# Mutating a minibinder against the ZBTB43 BTB domain

The target is the BTB domain of human zinc finger and BTB domain-containing protein 43: CDVSIVVQGHIFRAHKAVLAASSPYFCDQVLLKNSRRIVLPDVMNPRVFENILLSSYTGRLVMPA

The starting design is an 83-residue minibinder: MSLNGALWAILDFLLAPKKYPKGFKPAIKFLKRFAKKHPKRKKIEKVANGFSKILNKAEKGKVSKADIKKGIRLLNKLMEILN

Backbone model:
């Protein structure tokens, strides 16, 4: 893992390639801006972001908590 | 379009609505079709309708920070429903 995403102080680690393939927003952040750390809005539930992110790795939308 | 793709497209819009608006409408359409075959159809449709109201404002160039916060709360709700 080479990128950190911060949601309400929770840190999620991910790979640049996965984020760039999943999202033009994150593609811009990790490839164009070479960001190592991306902070999301405080209203975002950390578990929600985690589930969306993990679904790109597993191919399943919802992961067991 | 996949459910994963729709969720990322909604997130892209909410994070940067002026820069990444294009995936939002197709994602909402996907959610409405997805809901028709889902046991929690009514709950998913309610969320998708909420997103449609935000889309309408965005198409008029009138999406606010409050609308974005509402959109993120709708996304939180959607993921709770799909859990």

The site combines hydrophobic target residues, including F26, V43, M44, F49, I52 and L61, with polar ones such as S23, N45 and S56. The binder meets it mainly through helices 1 and 4. Every structure and binding outcome here is computed rather than measured.

Each step mutates the parent sequence, meaning the best design so far, and is compared with it. Mutations always refer to the binder.

## 1. N83R

What does N83R do to predicted affinity?

Prediction: It leaves it about the same.

The binder's terminal N83 only grazes target M63. Arginine puts a positive charge near target R47, and binder M79 loses contact with target L61, but neither change carries an evident cost. The parent sequence stays.

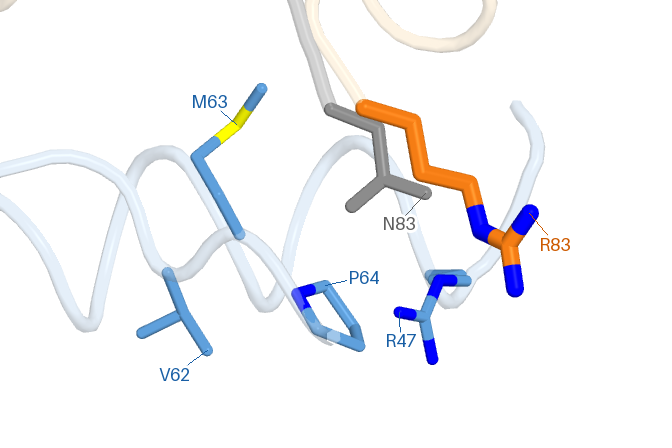
N83R near target R47 and M63, with the old side chain gray, the new one orange and target residues blue. Each close-up shows one of several predicted models, with close polar atoms joined by dashes; the text follows the consensus of the predictions, so the two can differ.

## 2. N4Q+W8F

How does predicted affinity change with N4Q+W8F?

Prediction: It falls.

In helix 1, N4 hydrogen-bonds to target S55 and S56, and W8 also bonds to S56. All these bonds disappear. Phenylalanine, which is smaller and lacks tryptophan's ring NH, also loses target F49 and L53. Either mutation could be responsible, and both are dropped.

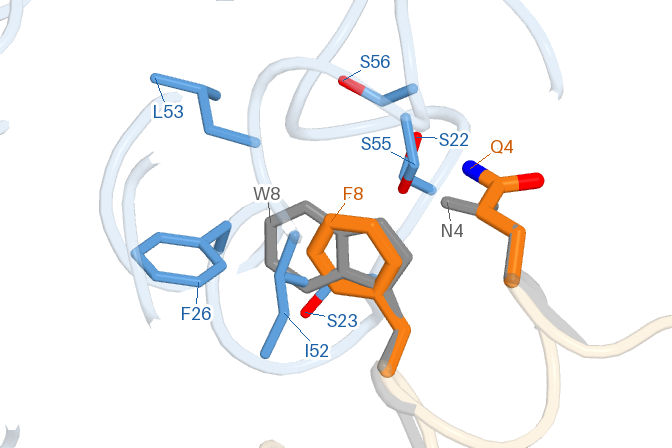
W8F and N4Q with target F26, I52, L53, S55 and S56.

## 3. W8S

Does W8S affect modelled binding?

Prediction: It seems to, as binding weakens greatly.

Binder W8 nestles among target F26, F49, I52 and L53. With serine, the model finds no reliable placement for the binder, probably because a small polar group cannot cover that hydrophobic surface. W8 stays.

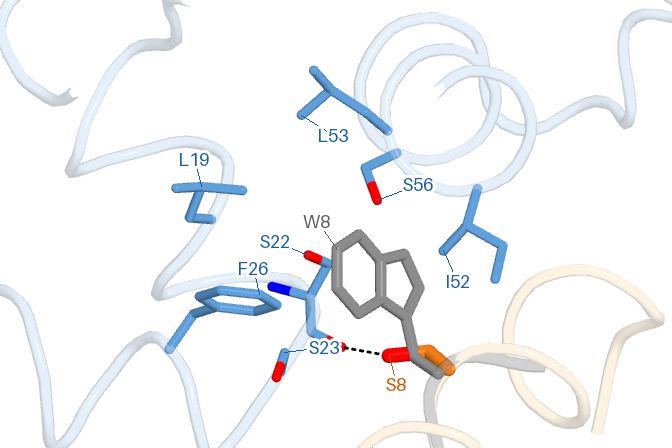
W8S among target F26, I52, L53 and S56.

## 4. N76D

Could N76D give the binder a tighter predicted hold?

Prediction: Yes, a tighter hold.

N76, in helix 4, hydrogen-bonds to the target backbone at V43 and N45. Aspartate still bonds to target N45 and touches V48, and it adds a salt bridge to target R47. Pairing opposite charges plausibly explains the gain, though contacts also shift elsewhere. N76D joins the parent sequence.

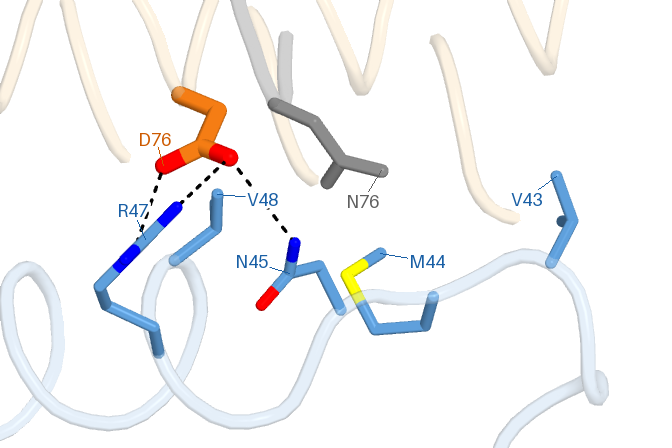
N76D beside target V43, N45, R47 and V48.

## 5. Y20S

What does Y20S do to expected affinity?

Prediction: It leaves it essentially alone.

The binder's loop residue Y20 lies against target P24 and Y25 and hydrogen-bonds to D28. Serine keeps none of these contacts, which suggests they contribute little. The parent sequence retains Y20.

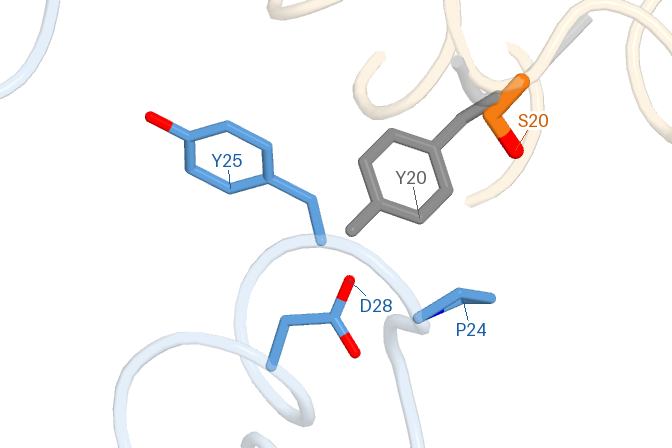
Y20S with target P24, Y25 and D28.

## 6. R41K+N83Q

How does predicted affinity respond to R41K+N83Q?

Prediction: It holds steady.

Binder position 41, in helix 3, stays positive and makes no lasting target contact. Q83 reaches target M63 and P64, apparently to little benefit. Neither mutation is kept.

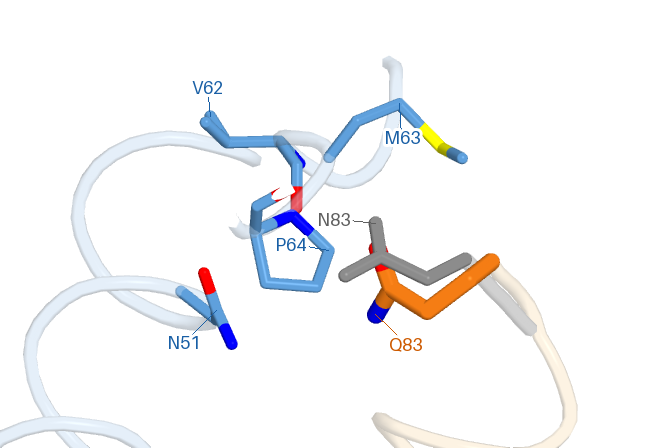
N83Q near target N51, V62, M63 and P64.

## 7. W8V

Does W8V alter predicted binding?

Prediction: It appears to, with much weaker binding.

Valine touches target S22 and S23 but loses tryptophan's contacts with target L19, F26, F49, I52 and L53, along with the S56 hydrogen bond. Being hydrophobic seems insufficient here without reach, and valine also suits helices less well. The mutation is dropped.

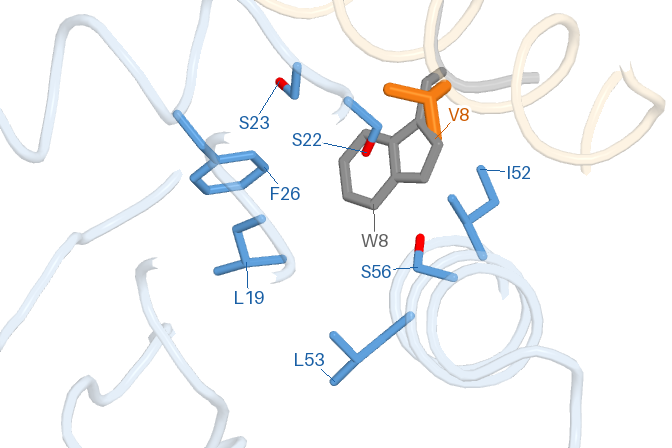
W8V among target L19, S22, S23, F26, I52 and L53.

## 8. D76E

Could D76E tighten the modelled hold?

Prediction: No, the hold stays similar.

Glutamate preserves the hydrogen bond to target N45, the salt bridge to R47 and the contact with V48, so either acid length seems to fit. Binder E80 also pairs with target R47, without evident gain. D76 stays.

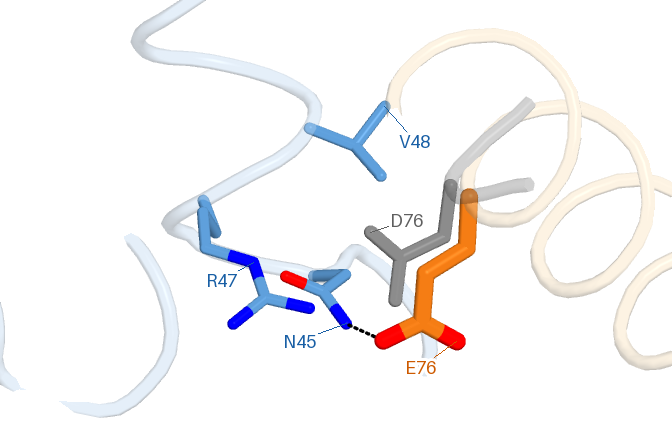
D76E beside target N45, R47 and V48.

## 9. W8Y+L15Y

What does W8Y+L15Y do to computed affinity?

Prediction: It reduces it sharply.

Tyrosine replaces both the double ring at binder position 8 and the helix 1 leucine that rests against target Y25, F26, L40, P41 and M44. No dependable bound arrangement emerges. Both spots may be sensitive to shape or an added hydroxyl, but the effects cannot be separated. Neither mutation is kept.

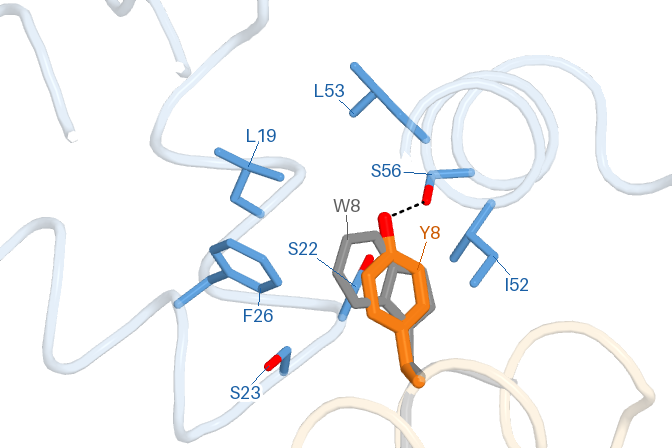
W8Y with target F26, I52, L53 and S56.

## 10. L3V+I68F

What change in predicted affinity follows L3V+I68F?

Prediction: It falls.

In helix 1, V3 settles against target L61, which L3 only brushes in the parent's model. In helix 4, position 68 skims target V43 before and after. These contacts do not explain the decline, and the pair is dropped.

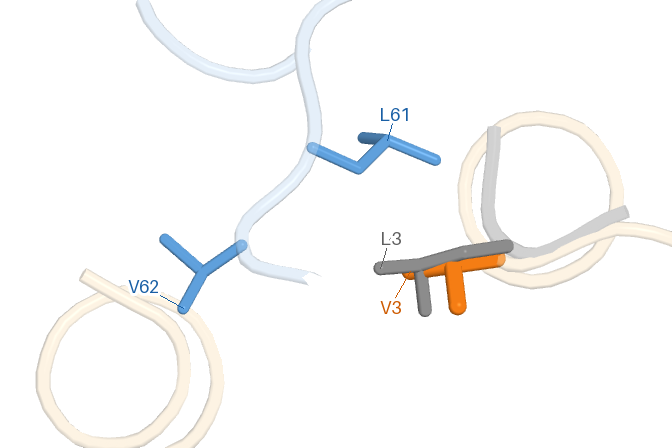
L3V beside target L61 and V62.

## 11. I68K+I72F

Does I68K+I72F affect modelled binding?

Prediction: It seems to, as binding improves greatly.

In helix 4, I72 contacts target M44 and N45, whereas F72 lies against V43 and M44. K68 gives up a marginal contact with target V43, and binder R73 gains a hydrogen bond to that residue's backbone. The aromatic ring may cover this hydrophobic loop better while lysine suits a position facing water, but neither mutation is tested alone. Both enter the parent sequence.

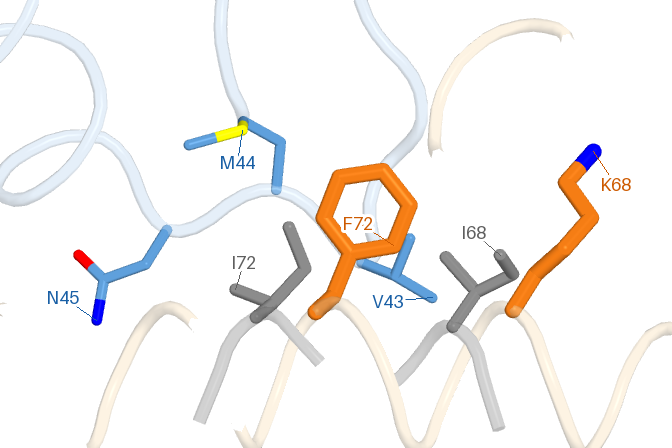
I72F and I68K with target V43, M44 and N45.

## 12. W8I+L15W

Could W8I+L15W give a tighter predicted hold?

Prediction: No, a far looser one.

The pair removes bulk beside target I52 and L53 and adds it where leucine meets target Y25 and P41. The resulting complex is too uncertain to read contacts from. Tryptophan further along helix 1 apparently cannot stand in for W8, and the parent sequence stays.

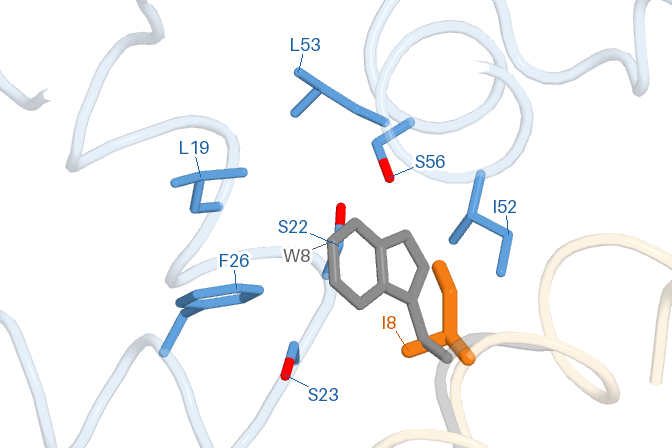
W8I among target F26, I52, L53 and S56.

## 13. P21A+A58P

What does P21A+A58P do to predicted affinity?

Prediction: It leaves it much the same.

The binder loses a proline in helix 2 and gains one in helix 3. Proline can disrupt helices, but no penalty shows here, and neither position steadily contacts the target before or after. The pair is not kept.

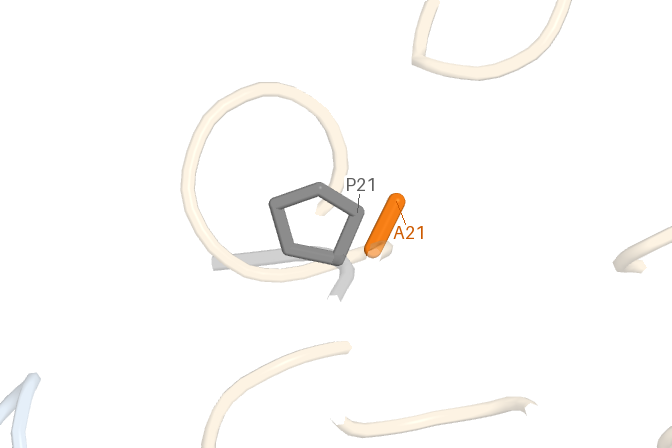
P21A, with no target residue close enough to draw.

## 14. R33K

How does computed affinity change with R33K?

Prediction: It holds steady.

This helix 2 swap preserves positive charge, and neither side chain has a lasting partner on the target, which probably explains the indifference. The parent sequence is unchanged.

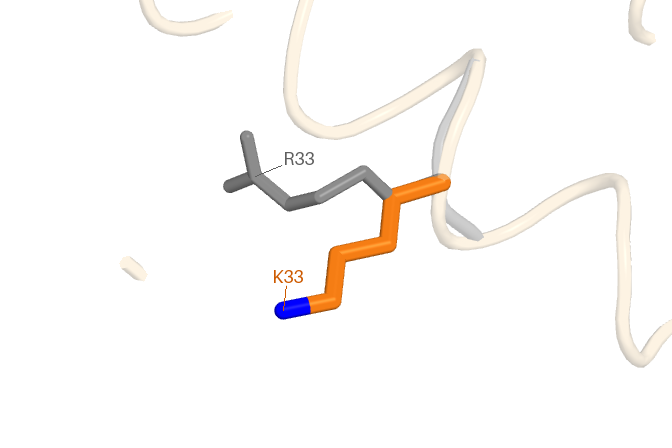
R33K, with no target residue near enough to show.

## 15. N4Q+L15H

Does N4Q+L15H influence predicted binding?

Prediction: It seems to, with far weaker binding.

Q4 keeps a hydrogen bond to target S56 but loses the one to S55. H15 still meets target Y25, L40 and P41 but loses F26. A polar ring may be a poor match for that hydrophobic patch, although N4Q also features in the decline at step 2 and could share the blame. Both are dropped.

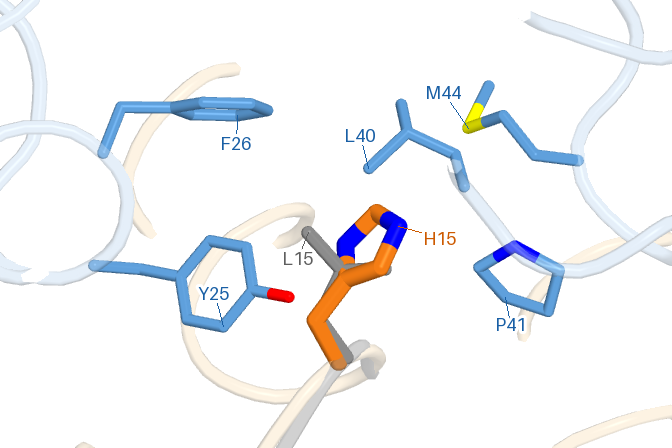
L15H with target Y25, F26, L40, P41 and M44.

## 16. K32R

Could K32R strengthen the expected hold?

Prediction: No, the hold stays similar.

Neither lysine nor arginine at this helix 2 position steadily engages the target, and the charge is conserved. Contacts shift elsewhere to no clear effect, so the binder keeps K32.

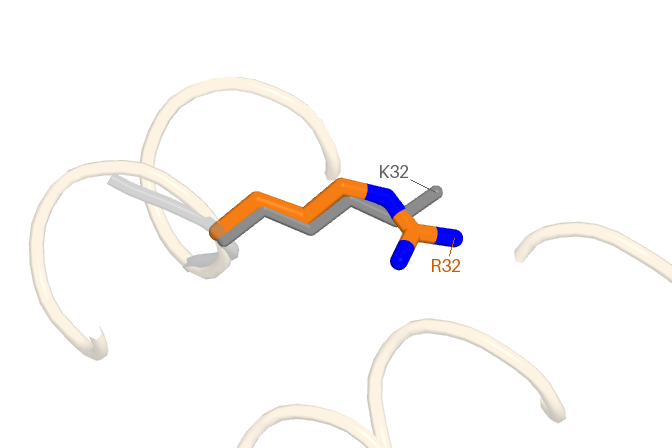
K32R, with no target residue within drawing distance.

## 17. D76N+N83Q

What happens to predicted affinity with D76N+N83Q?

Prediction: It falls steeply.

Binder position 83 grazes target N51 and V62 either way. Position 76 loses its charge and trades contact with target N45 for V48, while binder R73 loses its bond to the target V43 backbone. Steps 4 and 6 point to D76N as the likelier cause. However, this parent's model lacks the salt bridge from D76 to target R47, so the mechanism is uncertain. Neither mutation is kept.

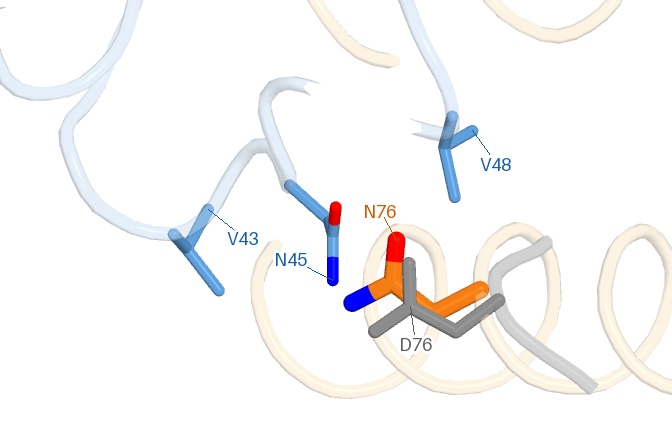
D76N beside target V43, N45 and V48.

## 18. L7F+K19R

What does L7F+K19R do to modelled affinity?

Prediction: It raises it slightly.

In helix 1, F7 meets target I52 and L61 just as leucine does, while loop position 19 has no stable target contact before or after. The larger ring may fit a little better, but the contacts do not settle which mutation helps, and binder N4 loses its hydrogen bonds to target S55 and S56. Both mutations are carried forward.

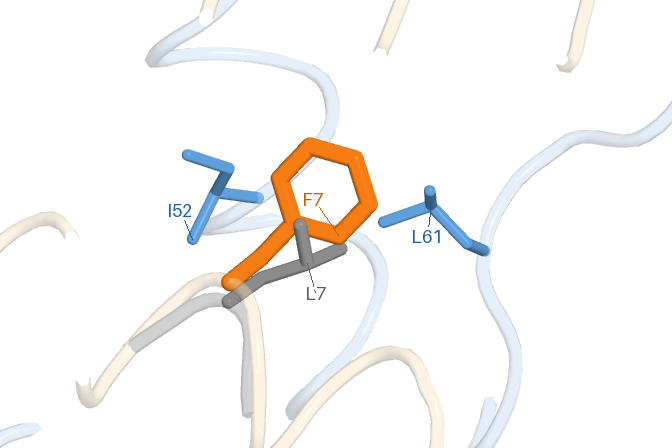
L7F beside target I52 and L61.

## 19. A66K+N83Q

Does A66K+N83Q affect predicted binding?

Prediction: It doesn't appear to.

Position 66, in helix 4, makes no consistent target contact with either side chain. Q83 turns a glancing contact with target V62 into a fuller one, without evident benefit. The parent sequence stays.

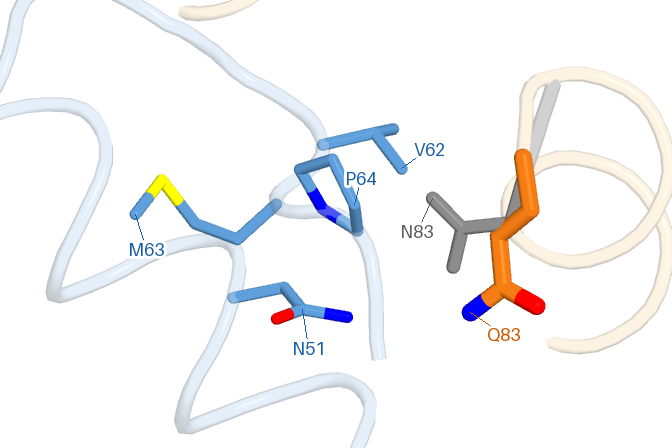
N83Q with target N51, V62, M63 and P64.

## The resulting design

The best design carries L7F+K19R+I68K+I72F+N76D. It is predicted to bind far better than the start, with a confidently modelled interface.

Its sequence is: MSLNGAFWAILDFLLAPKRYPKGFKPAIKFLKRFAKKHPKRKKIEKVANGFSKILNKAEKGKVSKADKKKGFRLLDKLMEILN

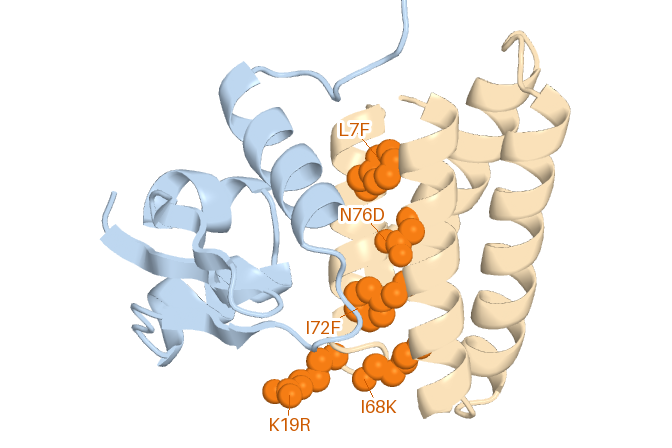
The whole final complex, with the target pale blue, the binder pale orange and side chains that differ from the start as orange spheres.

## What this target wants from a binder

On binder helix 1, the predictions favor tryptophan at position 8, where it spans target F26, I52 and L53 and hydrogen-bonds to S56. Leucine looks safest at binder position 15, against target Y25, F26, L40 and P41, as does asparagine at position 4, though their replacements are only tested alongside other mutations. Binder position 7 accepts leucine or phenylalanine against target I52 and L61.

On helix 4, the predictions favor an acid at position 76, either aspartate or glutamate, near target N45 and R47. They also favor the binder pair of K68 and F72, with the ring against target V43 and M44.

Swaps between lysine and arginine away from the interface, or extra contacts at the binder's C-terminus, show little predicted benefit. The changes the predictions warn against are shrinking W8, combinations that put a bulky or polar ring at position 15, the L3V+I68F pair, and giving up the negative charge at position 76.